The starting design is an antibody Fv, a pair of heavy-chain and light-chain variable domains, set against a mostly helical face of a Roadblock/LAMTOR2 domain-containing protein from the Microgenomates group. Every structure and outcome here is a computer prediction, and no binding has been measured.

The target sequence: MDNQPQPNQYQQVLTDLIKKQMVMLGPNVALGQARKVAGLTVSDDGTVSSISGDPQAVLSAVAKQYMALSGAIAQMTLESIIAKYPGIKI

The starting design: VH: EVQLVQSGAEVKKPGSSVKVSCKASGGSFSSDINSWVRQAPGQGLEWMGGIMLFFDTINYAQKFQGRVTITADESTSTAYMELSSLRSEDTAVYYCARFPFFYTNNGDNVNSWGQGTLVTVSS VL: NFMLTQPHSVSESPGKTVTISCTRSSGSFDKLSVYWYQQRPGSAPTTVIYRNNKRPSGVPDRFSGSIDSSSNSASLTISGLKTEDEADYYCQSYDLRSFYVVFGGGTKLTVL

Here is the predicted structure of the unmutated complex.
């Protein structure tokens, strides 16, 4: 396992986060929150196709949107993401 | 195991400012709430504020709003608390504390406390 | 924001069980948000319970934590009470959305 994030690893992380939130909150609500974040392109199935700017900042902004909306659901989802992607700097 | 080491005791005059540092070794500096808690002699624990770098969030307790500034330097894993316009009632032990926000199997899930920094404000 | 209320003092004999309450003034406790600290005179606080009911390494299993949602309170229970348990005890919680931290006023435990 690499100790450092790969260039596309933030797309994988954000896709996983968004898709998990789509399961918990429904696609319309979860995609609506994700699409408020600048620098993020996400398809209707939750796949992130591009990130512009600092990918860590985009991750933090998306996470913050879900925390503001769903609290404990978002916190638990982020905990699972941190465990799955140990190279991602949180 | 996370260790928090604070700067040494200070004696200050009323009206001045104090800046206390807190260096962390280990743990996840950006995803914890890096908090400052003070304790006046014979009194309880009083939260002053905290910073959480992952969400780019700083919050201050209302009592200290306008007098306290909390900052952090992720590259050195050091948090700072500056309290201005000091008064005699600001005499206290100032603790840094690291409050984990995310539970992980490989992370440090236990709150850690620094050793405390005595700040004495005397005329 | 909310307040956390603890009794000012409790006392009990060695070998017995004591329970220290921590009541939240408004709203429910957020999931896994309650922490308990022990503080002896002249020392920094140390964590005895985190995330409602978990013990850090080195904390004896006679320390336990619980939440009662019907009374909106958390409890620290110390069984098999020892004289070394004499200390101040603080509950602490936070608000998930604002990351605002709240401490209880503290409880002095006397072991007679």
């Amino acid at each position: 396992m690499d100790n450092q994030p790969q260039p596309n690893q933030y797309q994988q992380v954000l896709t996983d986060l968004i898709k998990k939130q789509m399961v918990m909150l429904g696609p319309n609500v979860a995609l609506g929150q994700a699409r408020k974040v600048a620098g993020l392109t996400v398809s209707d199935d939750g796949t992130v196709s591009s990130i512009s700017g600092d990918p860590q900042a985009v991750l933090s902004a998306v996470a913050k949107q879900y925390m503001a909306l769903s609290g404990a659901i978002a916190q638990m989802t982020l905990e699972s993401i941190i465990a799955k992607y140990p190279g991602i700097k949180i | 195991e996370v260790q928090l080491v604070q700067s040494g005791a200070e004696v200050k005059k009323p009206g001045s400012s104090v800046k206390v540092s807190c260096k962390a070794s280990g743990g996840s500096f950006s995803s914890d709430i890096n908090s400052w808690v003070r304790q006046a002699p014979g009194q309880g624990l009083e939260w002053m504020g905290g910073i959480m770098l992952f969400f780019d969030t700083i919050n201050y307790a209302q009592k200290f709003q306008g007098r306290v500034t909390i900052t952090a330097d992720e590259s050195t894993s050091t948090a700072y608390m500056e309290l201005s316009s000091l008064r005699s009632e600001d005499t206290a032990v100032y603790y840094c504390a690291r409050f984990p926000f995310f539970y992980t199997n490989n992370g440090d899930n236990v709150n850690s406390w620094g050793q405390g920094t005595l700040v004495t404000v005397s005329s | 924001n909310f307040m956390l209320t603890q009794p000012h003092s409790v006392s009990e004999s060695p070998g017995k069980t004591v329970t220290i309450s921590c009541t939240r003034s408004s709203g429910s406790f957020d999931k896994l948000s309650v922490y308990w600290y022990q503080q002896r005179p002249g020392s920094a606080p140390t964590t005895v319970i985190y995330r409602n009911n978990k013990r850090p390494s080195g904390v004896p299993d006679r320390f336990s934590g619980s939440i009662d949602s019907s009374s909106n309170s958390a409890s620290l229970t110390i069984s098999g009470l020892k004289t070394e348990d004499e200390a101040d005890y603080y509950c602490q919680s936070y608000d998930l959305r604002s990351f605002y931290v709240v401490f209880g006023g503290g409880t002095k435990l006397t072991v007679l």

Residues are numbered sequentially along each chain, not by an antibody scheme. From the third heavy-chain loop, F101 and F102 spread over target M67, Q75, L78, E79, I82 and I90, while Y103 hydrogen-bonds to target E79 and T104 touches target I82. In the second heavy-chain loop, F54 and F55 lie along the helix from target S60 to M67, and in the first, S28, S30 and S31 gather around target I90, the last residue of the sequence. Light-chain K31 and L96 meet target A72, light-chain R97 hydrogen-bonds to the backbone of target A68, and light-chain R51 forms a salt bridge with target E79. This design is the first reference, meaning the best so far, on which each trial is built and against which it is judged.

Trial 1, heavy-chain F101P, ranks far lower. The phenylalanine rests on target M67 and Q75, and its backbone hydrogen-bonds to Q75. The variant has no reliable pose, but proline removes both the aromatic ring and the backbone NH and restricts the loop's shape, any of which could explain the result.

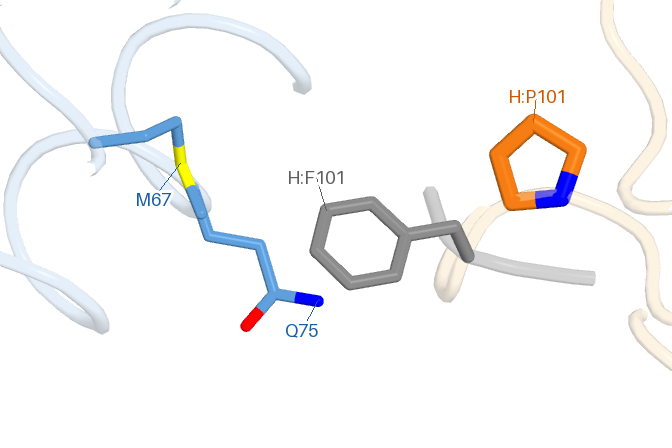
Heavy-chain F101P overlaid on the reference pose near target M67 and Q75, with the old side chain gray, the new one orange and target residues blue. In every panel, a dashed line is a polar contact in that particular model; only those that persist from model to model count as bonds in the text.

In trial 2, heavy-chain S31D is predicted to bind much worse. Serine sits against target I90, whereas the aspartate variant cannot be placed with confidence. A negative charge probably suits neither the hydrophobic isoleucine nor the carboxylate that ends the modelled chain.

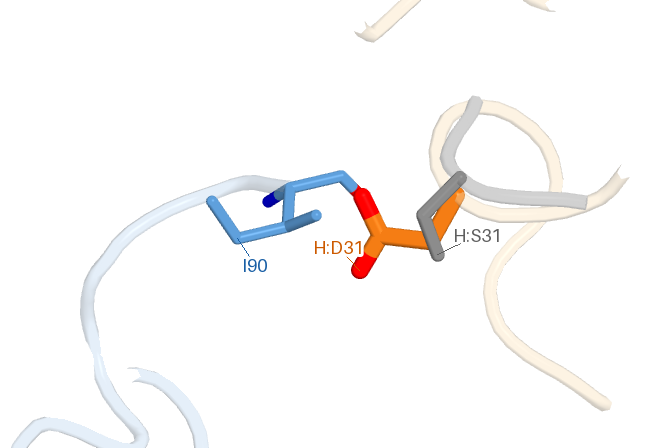
Heavy-chain S31D overlaid on the reference pose beside target I90.

Trial 3 makes light-chain K31R, and predicted binding is stronger. Lysine touches target A72, and arginine keeps that contact while also reaching target M76, plausibly because it is longer and has a flat tip that can lie against methionine. Hydrogen bonds from heavy-chain S30 and light-chain R97 to the target backbone drop out, but the replacement joins the reference.

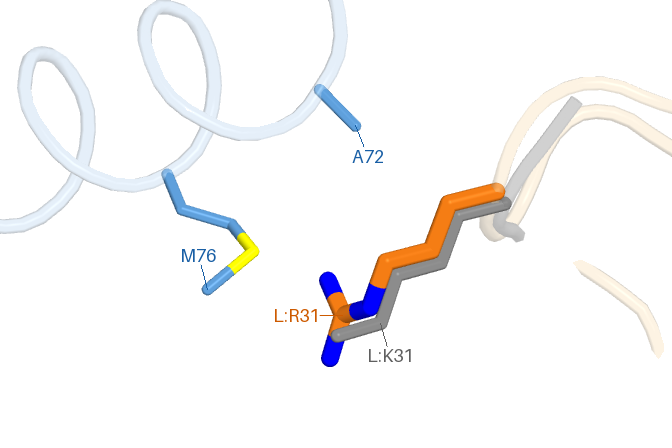
Light-chain K31R with target A72 and M76.

Heavy-chain F102H, in trial 4, is expected to hurt badly. The phenylalanine nestles among target Q75, L78, E79, I82 and I90. Histidine keeps a ring, but a smaller, more polar one that likely matches the leucine and isoleucines poorly. No dependable pose emerges.

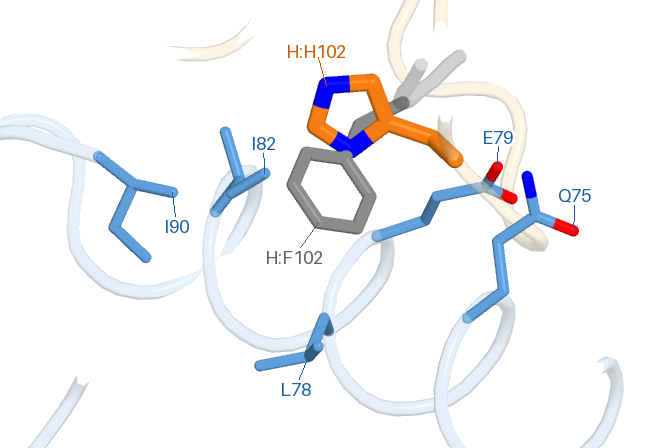
Heavy-chain F102H on the reference pose among target Q75, L78, E79, I82 and I90.

Trial 5, light-chain R31Y/Y94H, ranks far below the reference. Beforehand, the arginine lies on target A72 and M76, while light-chain Y94 only grazes target Q75. Afterward the placement is uncertain. A rigid ring may not fit where arginine does, but the two replacements cannot be judged separately.

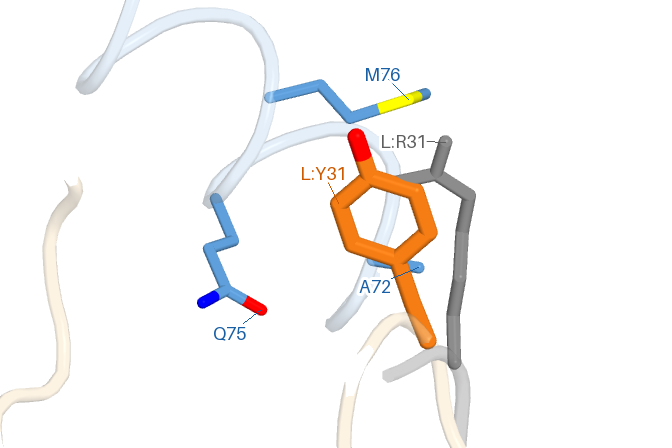
Light-chain R31Y with target A72, Q75 and M76.

With light-chain L96S in trial 6, predicted binding is weaker. In this reference the leucine covers target M67, G71, A72 and Q75. Serine reaches only G71, and light-chain R31 also loses its contact with target A72. The smaller side chain seems to give up packing without gaining anything in return.

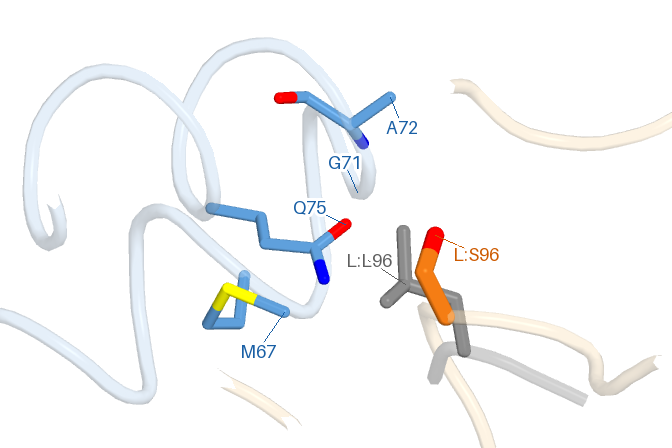
Light-chain L96S with target M67, G71, A72 and Q75.

Trial 7 combines heavy-chain F102L with light-chain R51E and is predicted to bind far worse, with no trustworthy pose. Leucine offers less surface than phenylalanine to the patch around target L78 and I82. Glutamate puts a like charge where arginine pairs with target E79. Either change, or both, could be responsible.

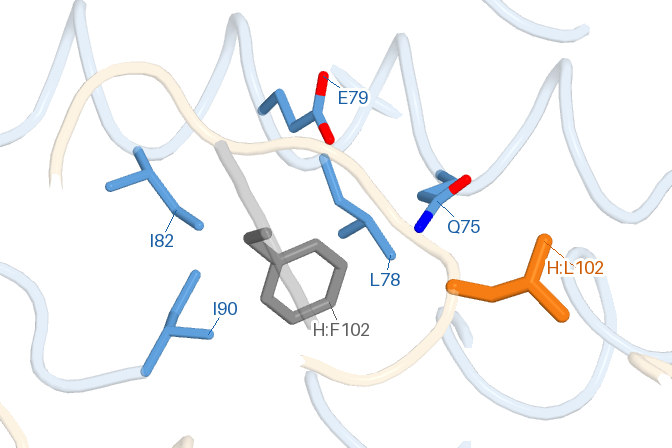
Heavy-chain F102L on the reference pose with target Q75, L78, E79, I82 and I90.

Heavy-chain S28D/F54H ranks much lower in trial 8. The serine hydrogen-bonds to the backbone of target I90, and the phenylalanine contacts target S60, A63 and I90. The variant's own contacts are too uncertain to read. Added charge and a more polar ring may both be unwelcome around I90, though neither is tested alone.

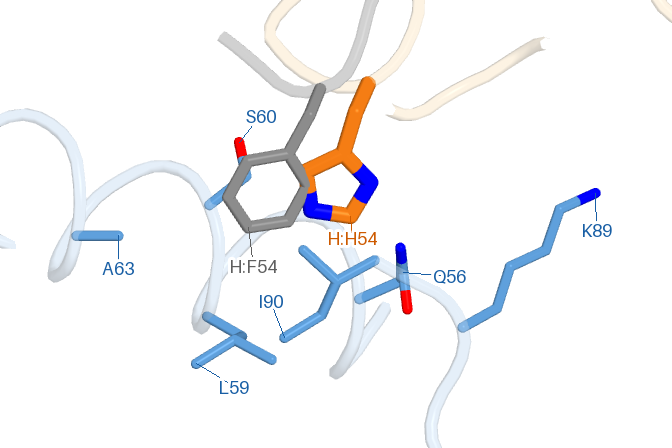
Heavy-chain F54H on the reference pose with target Q56, L59, S60, A63, K89 and I90.

In trial 9, heavy-chain F102M makes predicted binding much weaker and leaves the pose unresolved. Methionine is hydrophobic, so greasiness alone seems insufficient for the site around target L78 and I82. Taken with the histidine and leucine variants, this suggests a need for phenylalanine's broad, rigid, nonpolar face.

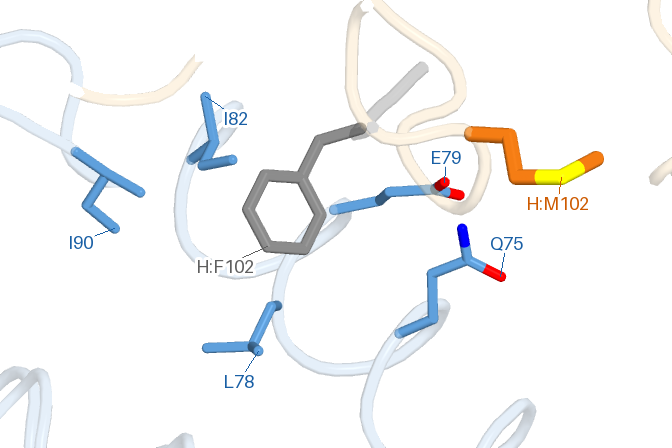
Heavy-chain F102M on the reference pose amid target Q75, L78, E79, I82 and I90.

Trial 10, heavy-chain S31T/T104R, ranks higher. Threonine at 31 still touches target I90, though without the hydrogen bond to its backbone that serine makes in the current reference. Arginine at 104 keeps the contact with target I82 and is long enough to hydrogen-bond to the I90 backbone itself.

Nearby, heavy-chain Y103 now leans on target E79, while heavy-chain S28 and F102 let go of target I90 and light-chain L96 leaves target M67. The arginine's reach is an appealing explanation, but the credit belongs to the pair, and both are carried forward alongside light-chain R31.

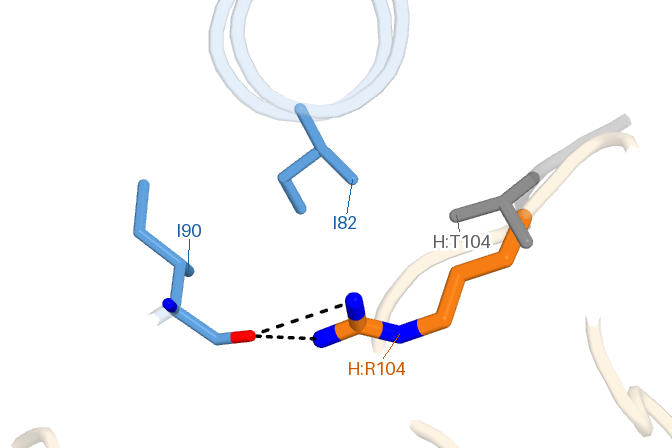
Heavy-chain T104R with target I82 and I90.

Heavy-chain F55W, the replacement in trial 11, is expected to hurt greatly. Phenylalanine fits against target A63, K64 and M67, with a backbone hydrogen bond to K64. The tryptophan variant finds no convincing placement, perhaps because its double ring is too bulky to sit so close to the helix.

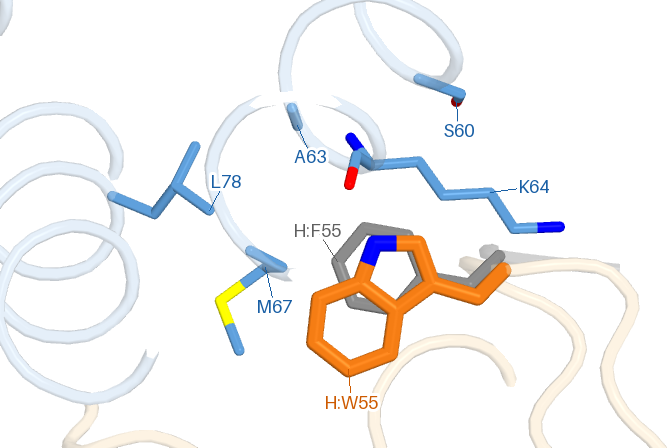
Heavy-chain F55W on the reference pose with target S60, A63, K64, M67 and L78.

Trial 12 makes light-chain R51L, and predicted binding is about the same. The salt bridge to target E79 disappears and leucine makes no lasting contact, while light-chain L96 regains target M67. The bridge may contribute little, as is common when water competes for the charges, or the regained packing may offset its loss. The reference keeps arginine.

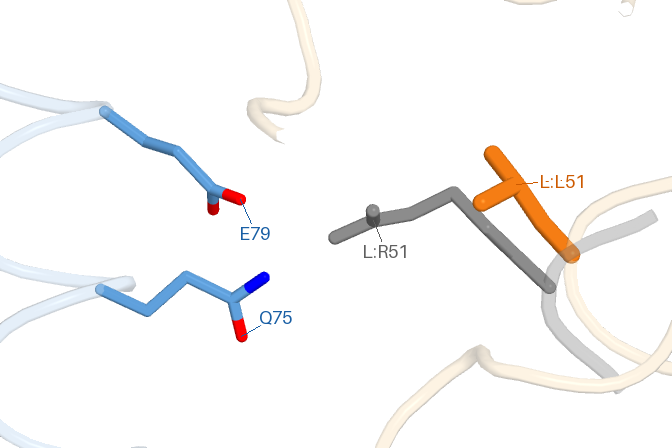
Light-chain R51L with target Q75 and E79.

In trial 13, light-chain L96Y ranks far lower. Leucine at this stage touches target A72 and Q75, and tyrosine keeps both and adds G71. Heavy-chain T57 gains a hydrogen bond to target K64, and light-chain F99 meets target M67. Against that, heavy-chain Y103 and R104 lose their packing against target E79 and I82 respectively, and light-chain R31 loses a hydrogen bond to target Q75. The larger ring may shift the whole interface, but these mixed changes do not explain so large a drop.

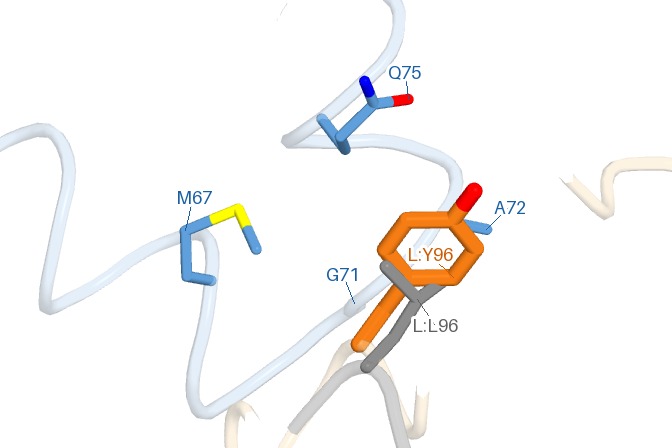
Light-chain L96Y with target M67, G71, A72 and Q75.

Light-chain R31M/R51N is predicted to bind much worse in trial 14. In the reference both arginines form salt bridges with target E79, and light-chain R31 also touches target A72 and M76 and hydrogen-bonds to Q75. The neutral pair yields no reliable pose. Since light-chain position 51 tolerates leucine, suspicion falls on position 31 or on losing both charges together, although asparagine could carry its own cost.

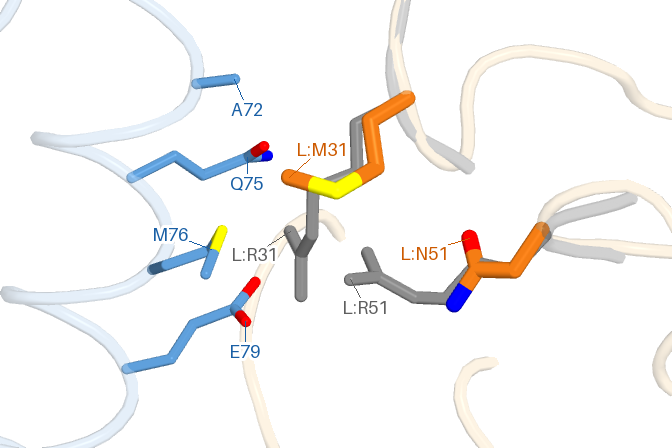
Light-chain R31M/R51N on the reference pose with target A72, Q75, M76 and E79.

Trial 15 brings light-chain R31Y/L96F, and predicted binding is far weaker. The arginine and leucine both contact target A72 and Q75, and with rings in their place the arrangement is uncertain. Crowding is a reasonable guess, consistent with the earlier variants carrying tyrosine at either position.

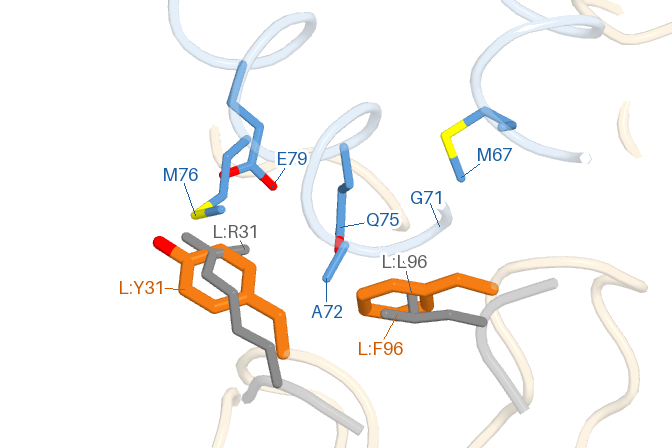
Light-chain R31Y/L96F with target M67, G71, A72, Q75, M76 and E79.

Heavy-chain F54S, in trial 16, ranks much lower. The ring's packing against target S60, A63 and I90 gives way to a serine hydrogen bond with the I90 backbone, while heavy-chain R104 loses its own bond to that backbone. The design appears to surrender nonpolar contact while merely moving a hydrogen bond between residues.

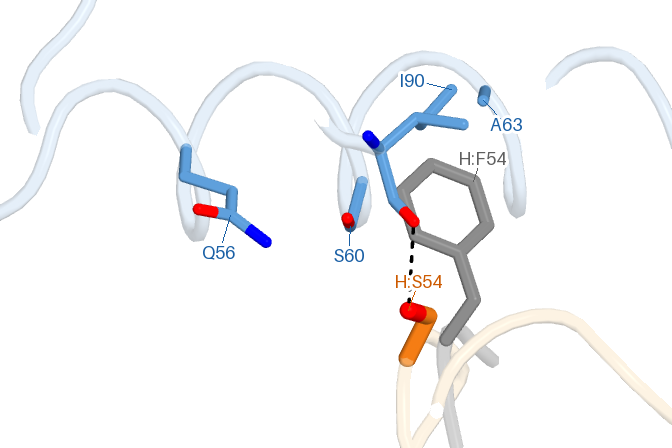
Heavy-chain F54S with target Q56, S60, A63 and I90.

Trial 17 returns to light-chain L96S, which is now predicted to bind better. Leucine's packing against target A72 and Q75 is exchanged for contact with G71 and a hydrogen bond to the A72 backbone. Light-chain Y94 gains a hydrogen bond to target Q75, and light-chain F99 settles on target M67. Meanwhile heavy-chain F54 loses target A63, and light-chain R31 loses its contact with target A72 and its bond to Q75.

The same replacement ranks lower in trial 6, where those gains do not appear, and the only sequence difference is heavy-chain S31T/T104R. That pair may seat the antibody so that a small hydroxyl side chain can reach the target backbone and let its neighbors close in. The serine is kept.

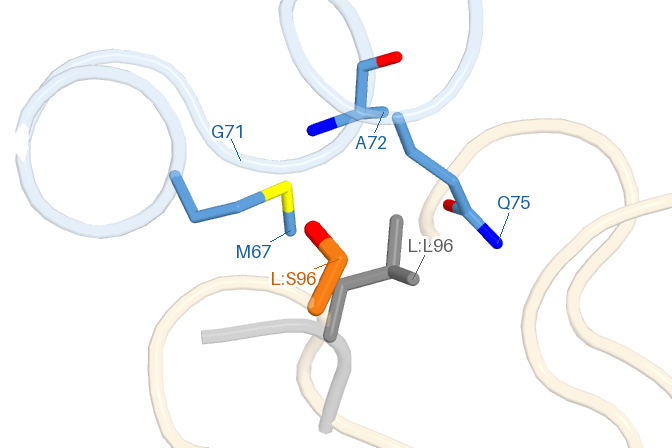
Light-chain L96S beside target M67, G71, A72 and Q75.

The best design overall thus carries heavy-chain S31T/T104R and light-chain K31R/L96S. It ranks far higher than the start, and its interface is predicted with confidence.

The final sequence: VH: EVQLVQSGAEVKKPGSSVKVSCKASGGSFSTDINSWVRQAPGQGLEWMGGIMLFFDTINYAQKFQGRVTITADESTSTAYMELSSLRSEDTAVYYCARFPFFYRNNGDNVNSWGQGTLVTVSS VL: NFMLTQPHSVSESPGKTVTISCTRSSGSFDRLSVYWYQQRPGSAPTTVIYRNNKRPSGVPDRFSGSIDSSSNSASLTISGLKTEDEADYYCQSYDSRSFYVVFGGGTKLTVL

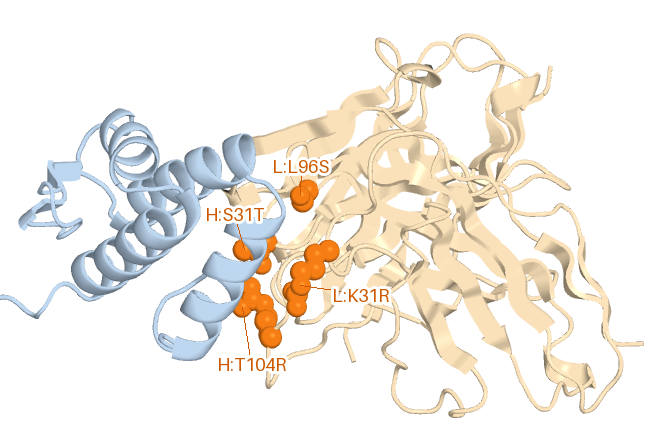
The whole final complex, with the target pale blue, the binder pale orange and side chains that differ from the start as orange spheres.

Against this target, the predictions favor a core of heavy-chain phenylalanines: F54 on target S60 and I90, F55 on target A63, K64 and M67, F101 on target M67 and Q75, and F102 on target Q75, L78, E79 and I82. Every variant that alters one of them ranks far lower, whether the new side chain is smaller, larger, more polar or more flexible. Near target I82 and I90, they favor heavy-chain T31 together with R104, and disfavor aspartate at heavy-chain 31.

On the light chain, the predictions favor arginine at 31, reaching target M76, and serine at 96, bonding to the target A72 backbone, provided the heavy-chain pair is present. Designs with aromatic rings at these light-chain positions fare poorly. The salt bridge from light-chain R51 to target E79 looks dispensable on its own. The pattern to follow is to preserve the phenylalanine core, use the rim for side chains that reach the target's backbone, and judge each rim replacement in the company of the others.